Biochemist: The target is a DUF2867 domain-containing protein from Sphingomonadales, possibly just one domain of it.

Target sequence: MADISSTTVPEQSLLAQFGGAGDYRDCFVRDVAGTVSLAEFIERFYCSAAFRPERLVLGLMGRGESNADARAVARGEADRFAVWRVVERRETEALLEARETGTASWFAVEPLGNGTRLCFGSWVGNLEQSGWKALLRLHVWYSRFLLGAVRF

Starting minibinder: DFRFFSDRQIRRFERLFDRFRGAGPSPREEMIFLAAATRLLAMLIRQLDRLEREVAAGQSSSRYVRRTARRIRRLIRRILRASQRILRRFQ

Predicted structure:
Amino acid sequence: MADISSTTVPEQSLLAQFGGAGDYRDCFVRDVAGTVSLAEFIERFYCSAAFRPERLVLGLMGRGESNADARAVARGEADRFAVWRVVERRETEALLEARETGTASWFAVEPLGNGTRLCFGSWVGNLEQSGWKALLRLHVWYSRFLLGAVRF
Amino acid sequence: DFRFFSDRQIRRFERLFDRFRGAGPSPREEMIFLAAATRLLAMLIRQLDRLEREVAAGQSSSRYVRRTARRIRRLIRRILRASQRILRRFQ
Repeated sequence: MADISSTTVPEQSLLAQFGGAGDYRDCFVRDVAGTVSLAEFIERFYCSAAFRPERLVLGLMGRGESNADARAVARGEADRFAVWRVVERRETEALLEARETGTASWFAVEPLGNGTRLCFGSWVGNLEQSGWKALLRLHVWYSRFLLGAVRF
Repeated sequence: DFRFFSDRQIRRFERLFDRFRGAGPSPREEMIFLAAATRLLAMLIRQLDRLEREVAAGQSSSRYVRRTARRIRRLIRRILRASQRILRRFQ
């Protein structure tokens, strides 16, 4: 299984710049062999078997979309997929907001010798004044689960 | 209408998660439950927060709205408790 660590949010990242200074953020990293593009990371993340249970829930809410829709967002050909809207995309990072849950997801890739560092993080707005605080442990587990399960 | 969930959708979610209360699920089924629960809880909690703010602001006061909020709160509690019990086994 992949070796996943937690790290500080890079100060110049889209994740650091989104929302307010005191908002909740996390960032998890996983190093893989070979070159992985941002588009490939995002596509493999949302189309993974690990993500399918979430896609089922979204479908029950009328928010289900196809893998083709996810691929289009991953490639920068569309700006929304299911509940996510691309806030900003750069060459090596992207931030996608899910307004319905008051959260955002951040993806980044960084060359690392003969491999690639994959970064996945989240922003949660209004954490302390919402019921979302009770979900935090499950969210951290899920973030690590999803990042670790991506196959290349 | 309630912006997110009808009574029918709430019943569907209740049935979905009742499956995990019968015979003890496998570790794989527990992981599927946790993944589904994470998304569902995030959406239910957001909806409950919105409903409670609207009631406090006087924008929604019907008996139906209050009953729906109670149902959502109970569902959140059930799913969260089950999720936390399972999660302790994975940590």

How does the binder sit?

Structural biologist: Its second helix supplies most of the contacts, lying against target residues including Pro53, Val57, Thr101, Leu138 and Tyr142. The first and third helices add contacts on either side. Every structure and binding outcome here is computed, and none is measured.

Biochemist: What happens with binder alanine 35 to phenylalanine and isoleucine 45 to histidine?

Structural biologist: Ala35 rests against target Pro53 and Tyr142, and Ile45 against Gly131 and Leu135. The design is far inferior to the start by the score, with no reliable placement. A ring may not fit where a methyl group sat, though histidine could also contribute.

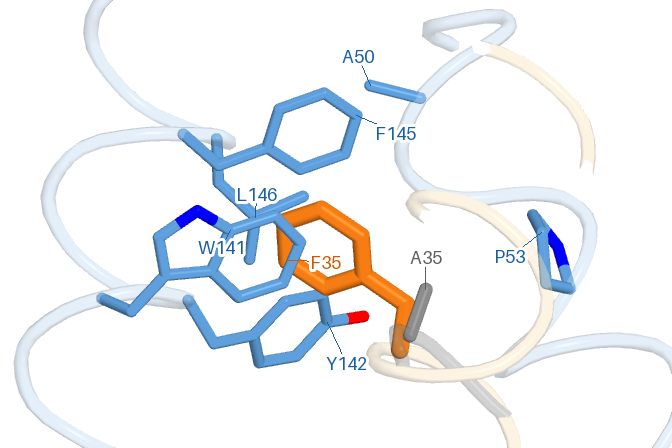
Alanine 35 to phenylalanine, overlaid on the earlier pose near target Pro53 and Tyr142, with the old side chain gray, the new orange and target residues blue. Each close-up shows one of several predicted models, with close polar atoms joined by dashes; only those that persist from model to model count as bonds in the text.

Biochemist: And leucine 34 to asparagine with alanine 35 to lysine?

Structural biologist: Binder Leu34 touches target Leu138 and Trp141, beside Ala35's contacts. The pair is predicted to impair binding severely, and the pose becomes uncertain. Polar groups probably pay for shedding water against this greasy surface.

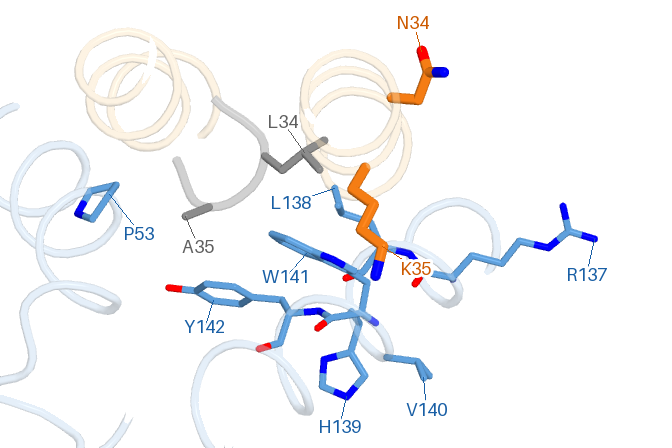
Leucine 34 to asparagine and alanine 35 to lysine, overlaid on the earlier pose near target Pro53, Leu138 and Trp141.

Biochemist: What about methionine 31 to tyrosine and alanine 35 to isoleucine?

Structural biologist: Binder Met31 lies on target Phe145, a helical turn from Ala35. This is a much poorer predicted binder, without a dependable pose. Both replacements are largely hydrophobic, so bulk or shape is the likelier problem.

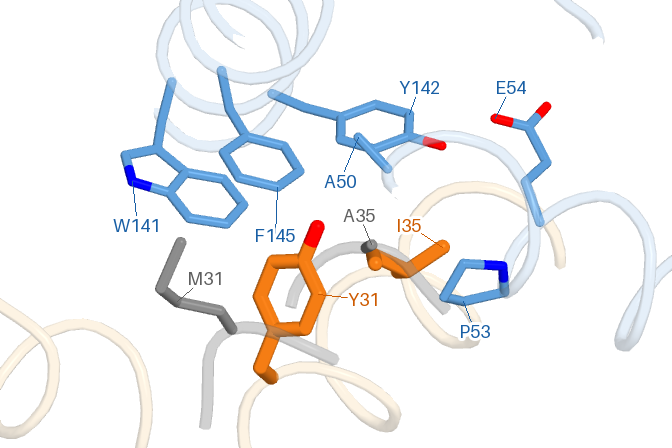
Methionine 31 to tyrosine and alanine 35 to isoleucine, near target Pro53, Tyr142 and Phe145.

Biochemist: How do aspartate 49 to arginine and serine 83 to lysine fare?

Structural biologist: Binder Asp49 touches target Ser130 and hydrogen-bonds to Gly131's backbone, while Ser83 grazes Leu138. The design is predicted to improve binding and becomes the running best. Arg49 hydrogen-bonds to the backbone of target Gln129, and Lys83 lies along Leu135 and Leu138. Longer reach may help both. The pose also shifts, with binder Arg3 gaining backbone hydrogen bonds to target Arg63 and Glu100, so the credit cannot be divided.

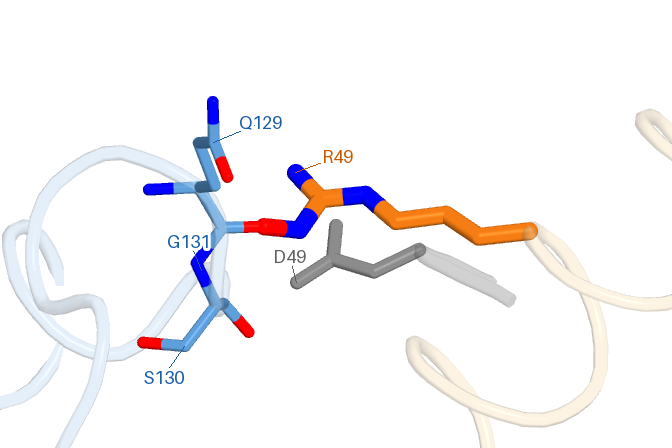
Aspartate 49 to arginine, beside target Gln129, Ser130 and Gly131.

Biochemist: From there, what of phenylalanine 2 to histidine and arginine 39 to phenylalanine?

Structural biologist: Binder Phe2 touches target Glu100. Arg39 forms a salt bridge with target Glu54 and contacts Trp84 and Thr101. By the model, this design is far less likely to bind than the running best. His2 has no stable contact, and Phe39 meets target Leu58, Val83, Ala98 and Thr101. Losing polar bonding at 39 may matter, as may the loss of Arg3's backbone bonds.

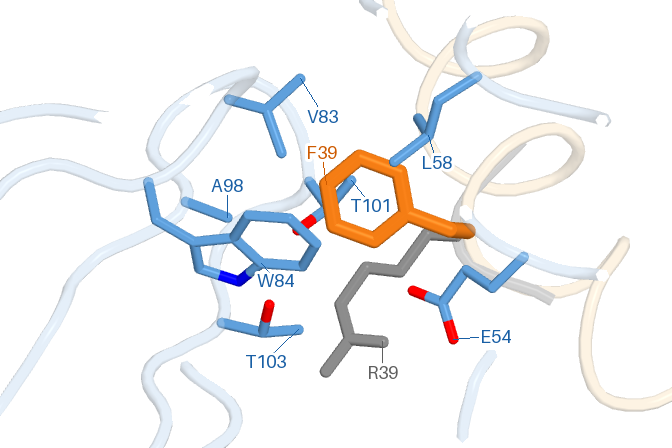
Arginine 39 to phenylalanine, among target Glu54, Leu58, Val83 and Thr101.

Biochemist: Take threonine 38 to glutamine with isoleucine 45 to arginine.

Structural biologist: Binder Thr38 now sits against target Trp132 and Leu135, and Ile45 only brushes Ser130 and Gly131. The pair is computed to be strongly unfavorable, leaving no trustworthy pose. These longer, polar side chains may crowd a close approach.

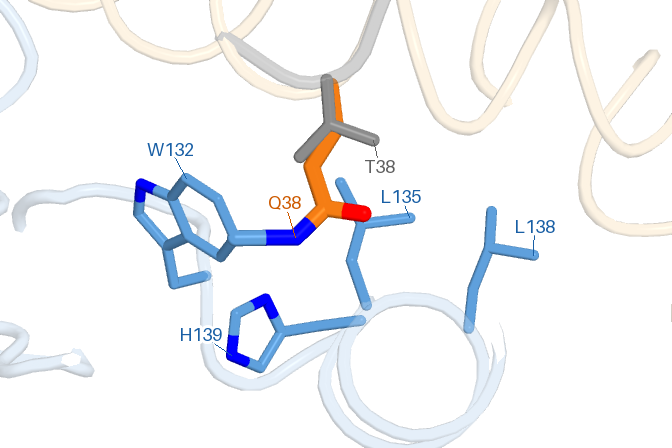
Threonine 38 to glutamine, near target Trp132, Leu135 and Leu138.

Biochemist: What about isoleucine 45 to valine and leucine 80 to tyrosine?

Structural biologist: Both binder residues make light contact, Ile45 with target Ser130 and Gly131, Leu80 with Leu135. The design is greatly inferior by the score. Neither new residue holds a contact, and binder Arg12 loses target Leu60. Such light contacts hardly explain so large a drop.

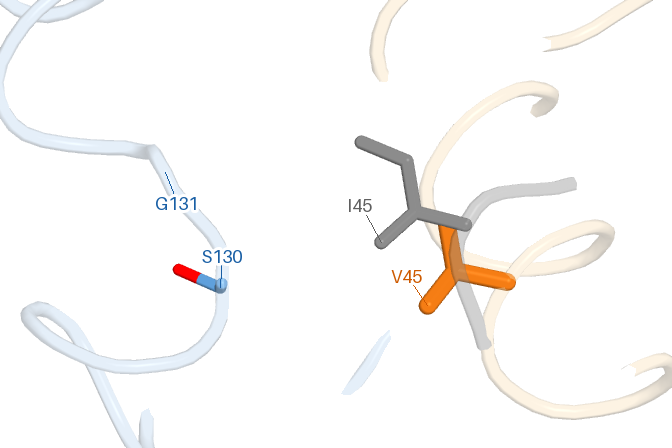
Isoleucine 45 to valine, near target Ser130 and Gly131.

Biochemist: And phenylalanine 2 to histidine with methionine 43 to glutamine?

Structural biologist: Binder Phe2 touches target Glu100, while Met43 nestles against Val83, Glu100 and Thr101. Binding is predicted to be badly impaired, and the model cannot place the binder confidently. Glutamine's amide may suit that partly nonpolar site poorly, but His2 also appeared in an earlier large drop.

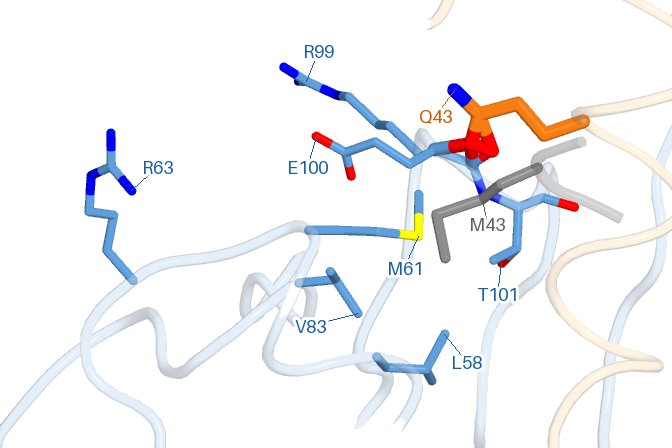
Methionine 43 to glutamine, near target Val83, Glu100 and Thr101.

Biochemist: How about arginine 12 to leucine and arginine 49 to histidine?

Structural biologist: These binder arginines hydrogen-bond to the target backbone, at Leu60 and Gln129 respectively. The result is a far poorer predicted binder. Leu12 scarcely reaches Leu60, and His49 touches Gln129 without the bond. Long hydrogen-bond donors seem useful at one or both sites.

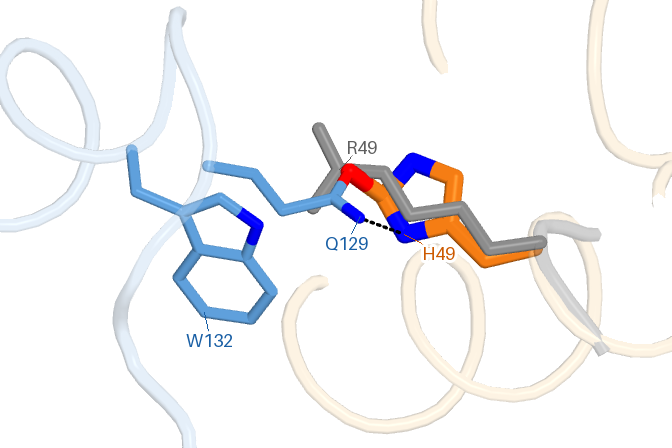
Arginine 49 to histidine near target Gln129 and Trp132, with the old binder overlaid on the new pose.

Biochemist: What do alanine 35 to glycine and leucine 40 to valine do?

Structural biologist: Binder Ala35 now contacts target Leu138 and Tyr142, and Leu40 contacts Val57 and Met61. The design is superior by the score and becomes the running best, retaining Arg49 and Lys83. Gly35 only skims target Glu54, Leu138 and Tyr142, while Val40 keeps leucine's partners. Binder Phe13 regains target Met61, and Phe4 takes over contacts with Arg63 and Glu100. Smaller side chains may let the helix settle better, although neither replacement is isolated.

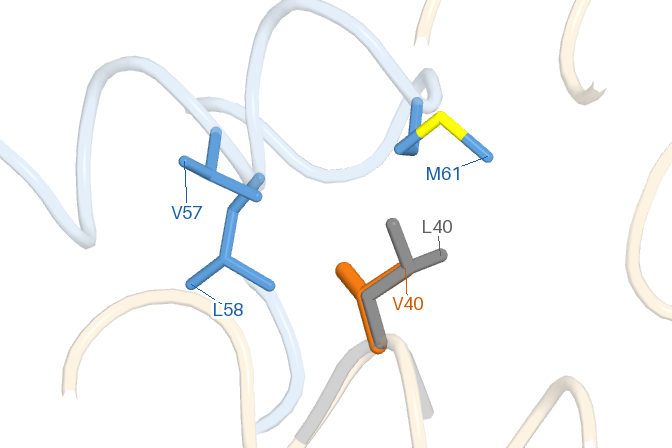
Leucine 40 to valine, beside target Val57, Leu58 and Met61.

Biochemist: On that design, what of glutamine 9 to isoleucine and methionine 31 to isoleucine?

Structural biologist: Binder Gln9 hydrogen-bonds to the backbone of target Met61, and Met31 lies on Leu138 and Trp141. The model finds binding much less likely and gives no reliable pose. Isoleucine cannot supply glutamine's bond, and its branching may fit worse than flexible methionine.

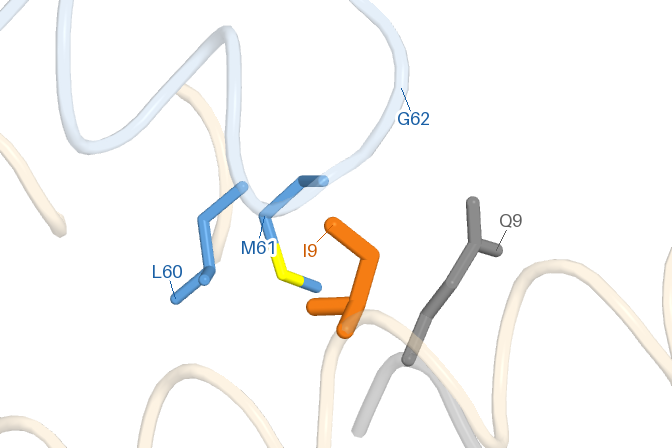
Glutamine 9 to isoleucine, overlaid on the earlier pose near target Leu60, Met61 and Gly62.

Biochemist: And valine 40 to alanine with leucine 80 to aspartate?

Structural biologist: Binder Val40 contacts target Val57 and Met61, while Leu80 grazes Leu135. Predicted binding is about unchanged, so the running best stays. Ala40 touches the same residues more lightly, and Asp80 has no lasting contact. Neither position seems to need a large hydrophobic side chain.

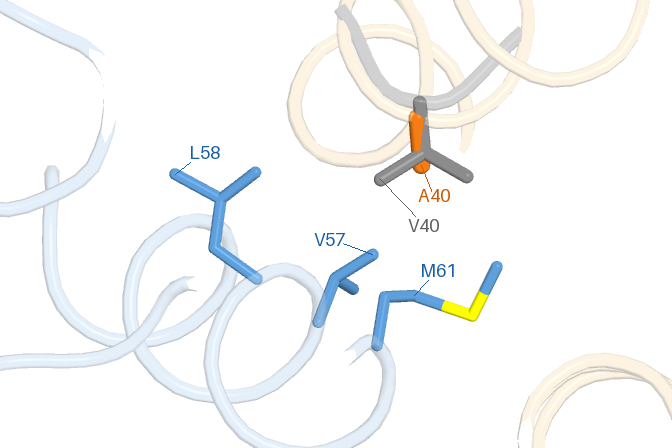
Valine 40 to alanine, beside target Val57 and Met61.

Biochemist: What about arginine 28 to glutamate and alanine 42 to valine?

Structural biologist: Binder Arg28 leans on target Phe145, and Ala42 on Thr101 and Trp132. The pair is computed to be roughly neutral and is not kept. Glu28 brushes target Trp141, and Val42 retains alanine's partners. Position 42 appears to have spare room, and the positive charge at 28 seems dispensable.

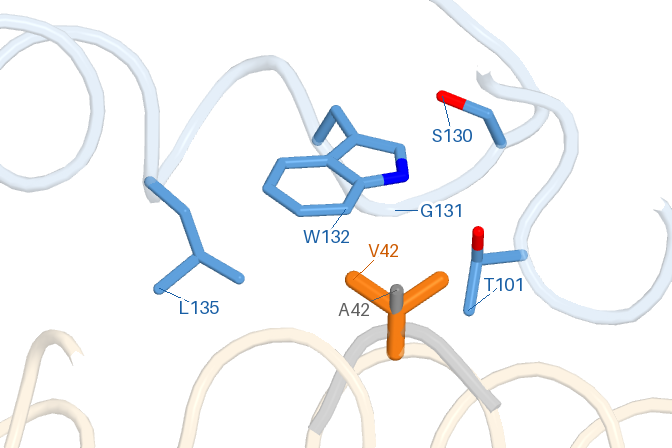
Alanine 42 to valine, near target Thr101 and Trp132.

Biochemist: Suppose alanine 42 to valine comes with arginine 39 to histidine.

Structural biologist: Binder Arg39 has its salt bridge to target Glu54, and Ala42 its contacts with Thr101 and Trp132. This design is about level with the running best by the score, and does not displace it. His39 hydrogen-bonds to Glu54 and touches Val83, Trp84, Thr101 and Trp132, while Val42 keeps the existing contacts. A hydrogen bond may stand in for the salt bridge.

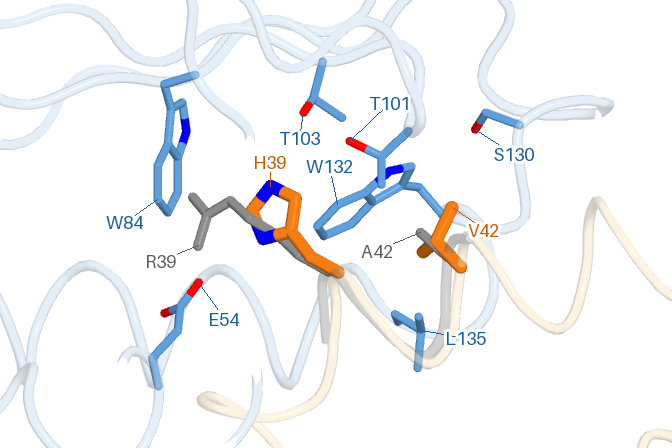
Arginine 39 to histidine and alanine 42 to valine, among target Glu54, Trp84, Thr101 and Trp132.

Biochemist: How do phenylalanine 4 to tryptophan and glycine 35 to glutamine fare?

Structural biologist: Binder Phe4 touches target Glu100 and makes a backbone hydrogen bond with Arg63. Gly35 skims Glu54, Leu138 and Tyr142. The pair is computed to be highly unfavorable, with no settled pose. Every design with a residue larger than alanine at 35 has dropped sharply, suggesting crowding, though each carries another replacement.

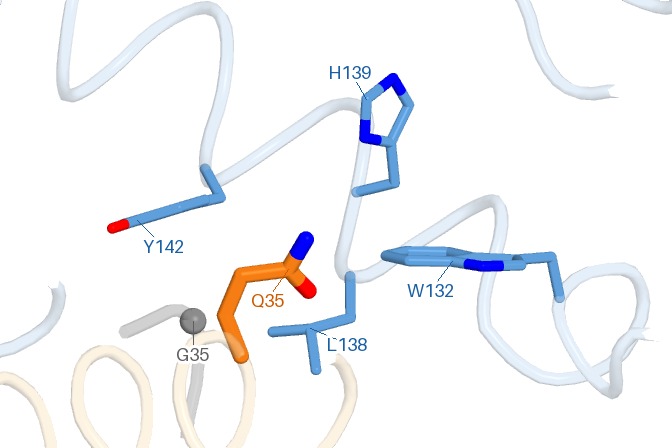
Glycine 35 to glutamine, near target Trp132, Leu138 and Tyr142.

Biochemist: And phenylalanine 4 to lysine with leucine 87 to glutamate?

Structural biologist: Binder Phe4 has those same contacts, and Leu87 rests on target Arg137. It is a comparable predicted binder, so the running best stands. Lys4 loses contact, but binder Phe2 and Arg3 pick up target Glu100 and Arg63, perhaps compensating. Glu87 stays against Arg137 and hydrogen-bonds to Leu138's backbone.

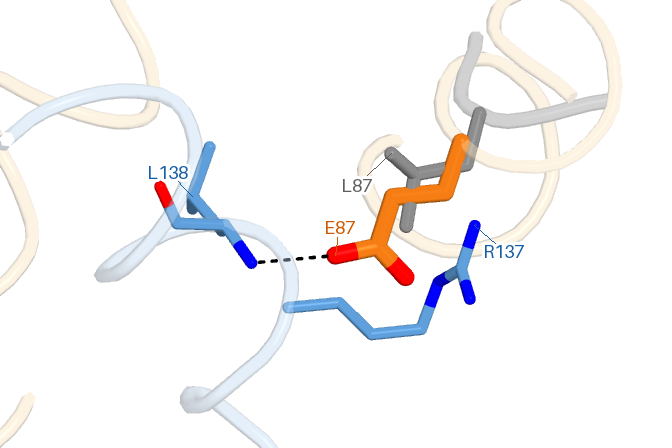
Leucine 87 to glutamate, beside target Arg137 and Leu138.

Biochemist: What of arginine 39 to tyrosine and alanine 42 to leucine?

Structural biologist: Binder Arg39 contacts target Glu54, Trp84 and Thr101, and Ala42 contacts Thr101 and Trp132. By the model, binding is about equally likely, and the pair is not kept. Tyr39 gives up Glu54 but hydrogen-bonds to Trp84 and Thr103, while Leu42 also reaches Leu135. Phenylalanine lacks that hydroxyl, which may explain its poorer showing, though that design differed elsewhere too.

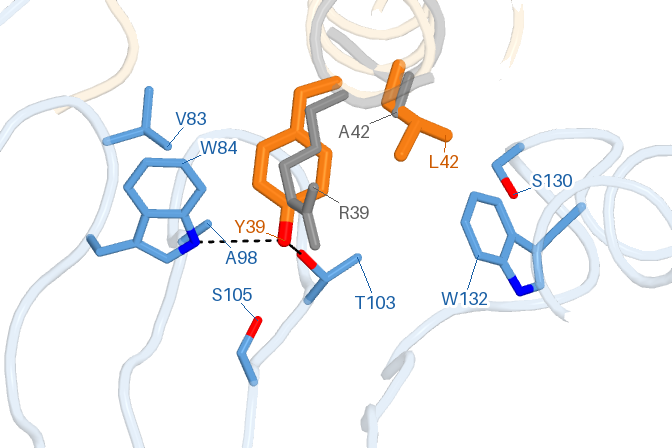
Arginine 39 to tyrosine and alanine 42 to leucine, among target Val83, Trp84, Thr103 and Trp132.

Biochemist: Which design is best overall?

Structural biologist: The one combining aspartate 49 to arginine, serine 83 to lysine, alanine 35 to glycine and leucine 40 to valine. It is a better predicted binder than the start, with a confidently modelled interface.

Its sequence: DFRFFSDRQIRRFERLFDRFRGAGPSPREEMIFLGAATRVLAMLIRQLRRLEREVAAGQSSSRYVRRTARRIRRLIRRILRAKQRILRRFQ

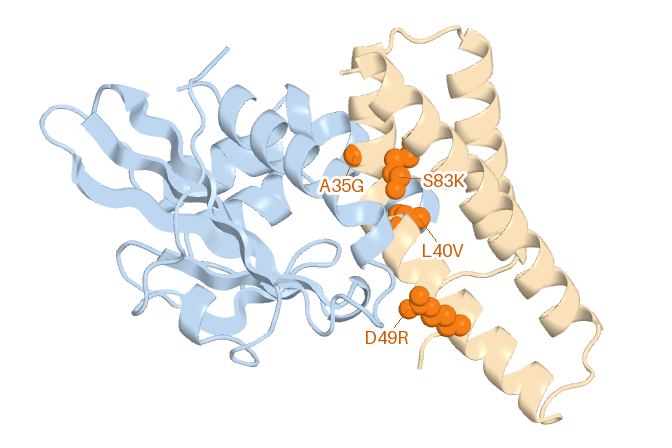
The final complex, with the target pale blue, the binder pale orange and side chains differing from the start as orange spheres.

Biochemist: So what does this target want from a binder?

Structural biologist: With the caution that all replacements came in pairs, the predictions favor a close-fitting second helix. That means glycine or alanine at binder position 35, and a modest hydrophobic residue at 40 against target Val57 and Met61. Position 39 seems to need a side chain that can hydrogen-bond, such as arginine, histidine or tyrosine, while 42 accepts alanine, valine or leucine.

Around that core, the predictions favor binder Gln9, Arg12 and Arg49 bonding to the target backbone, Lys83 along target Leu138, and retaining binder Met31, Leu34, Thr38, Met43 and Ile45. Binder positions 28, 80 and 87 appear tolerant of negative charge. The things to avoid are bulk at 35, polar replacements against the target's hydrophobic patches, and giving up hydrogen bonds with nothing to take their place.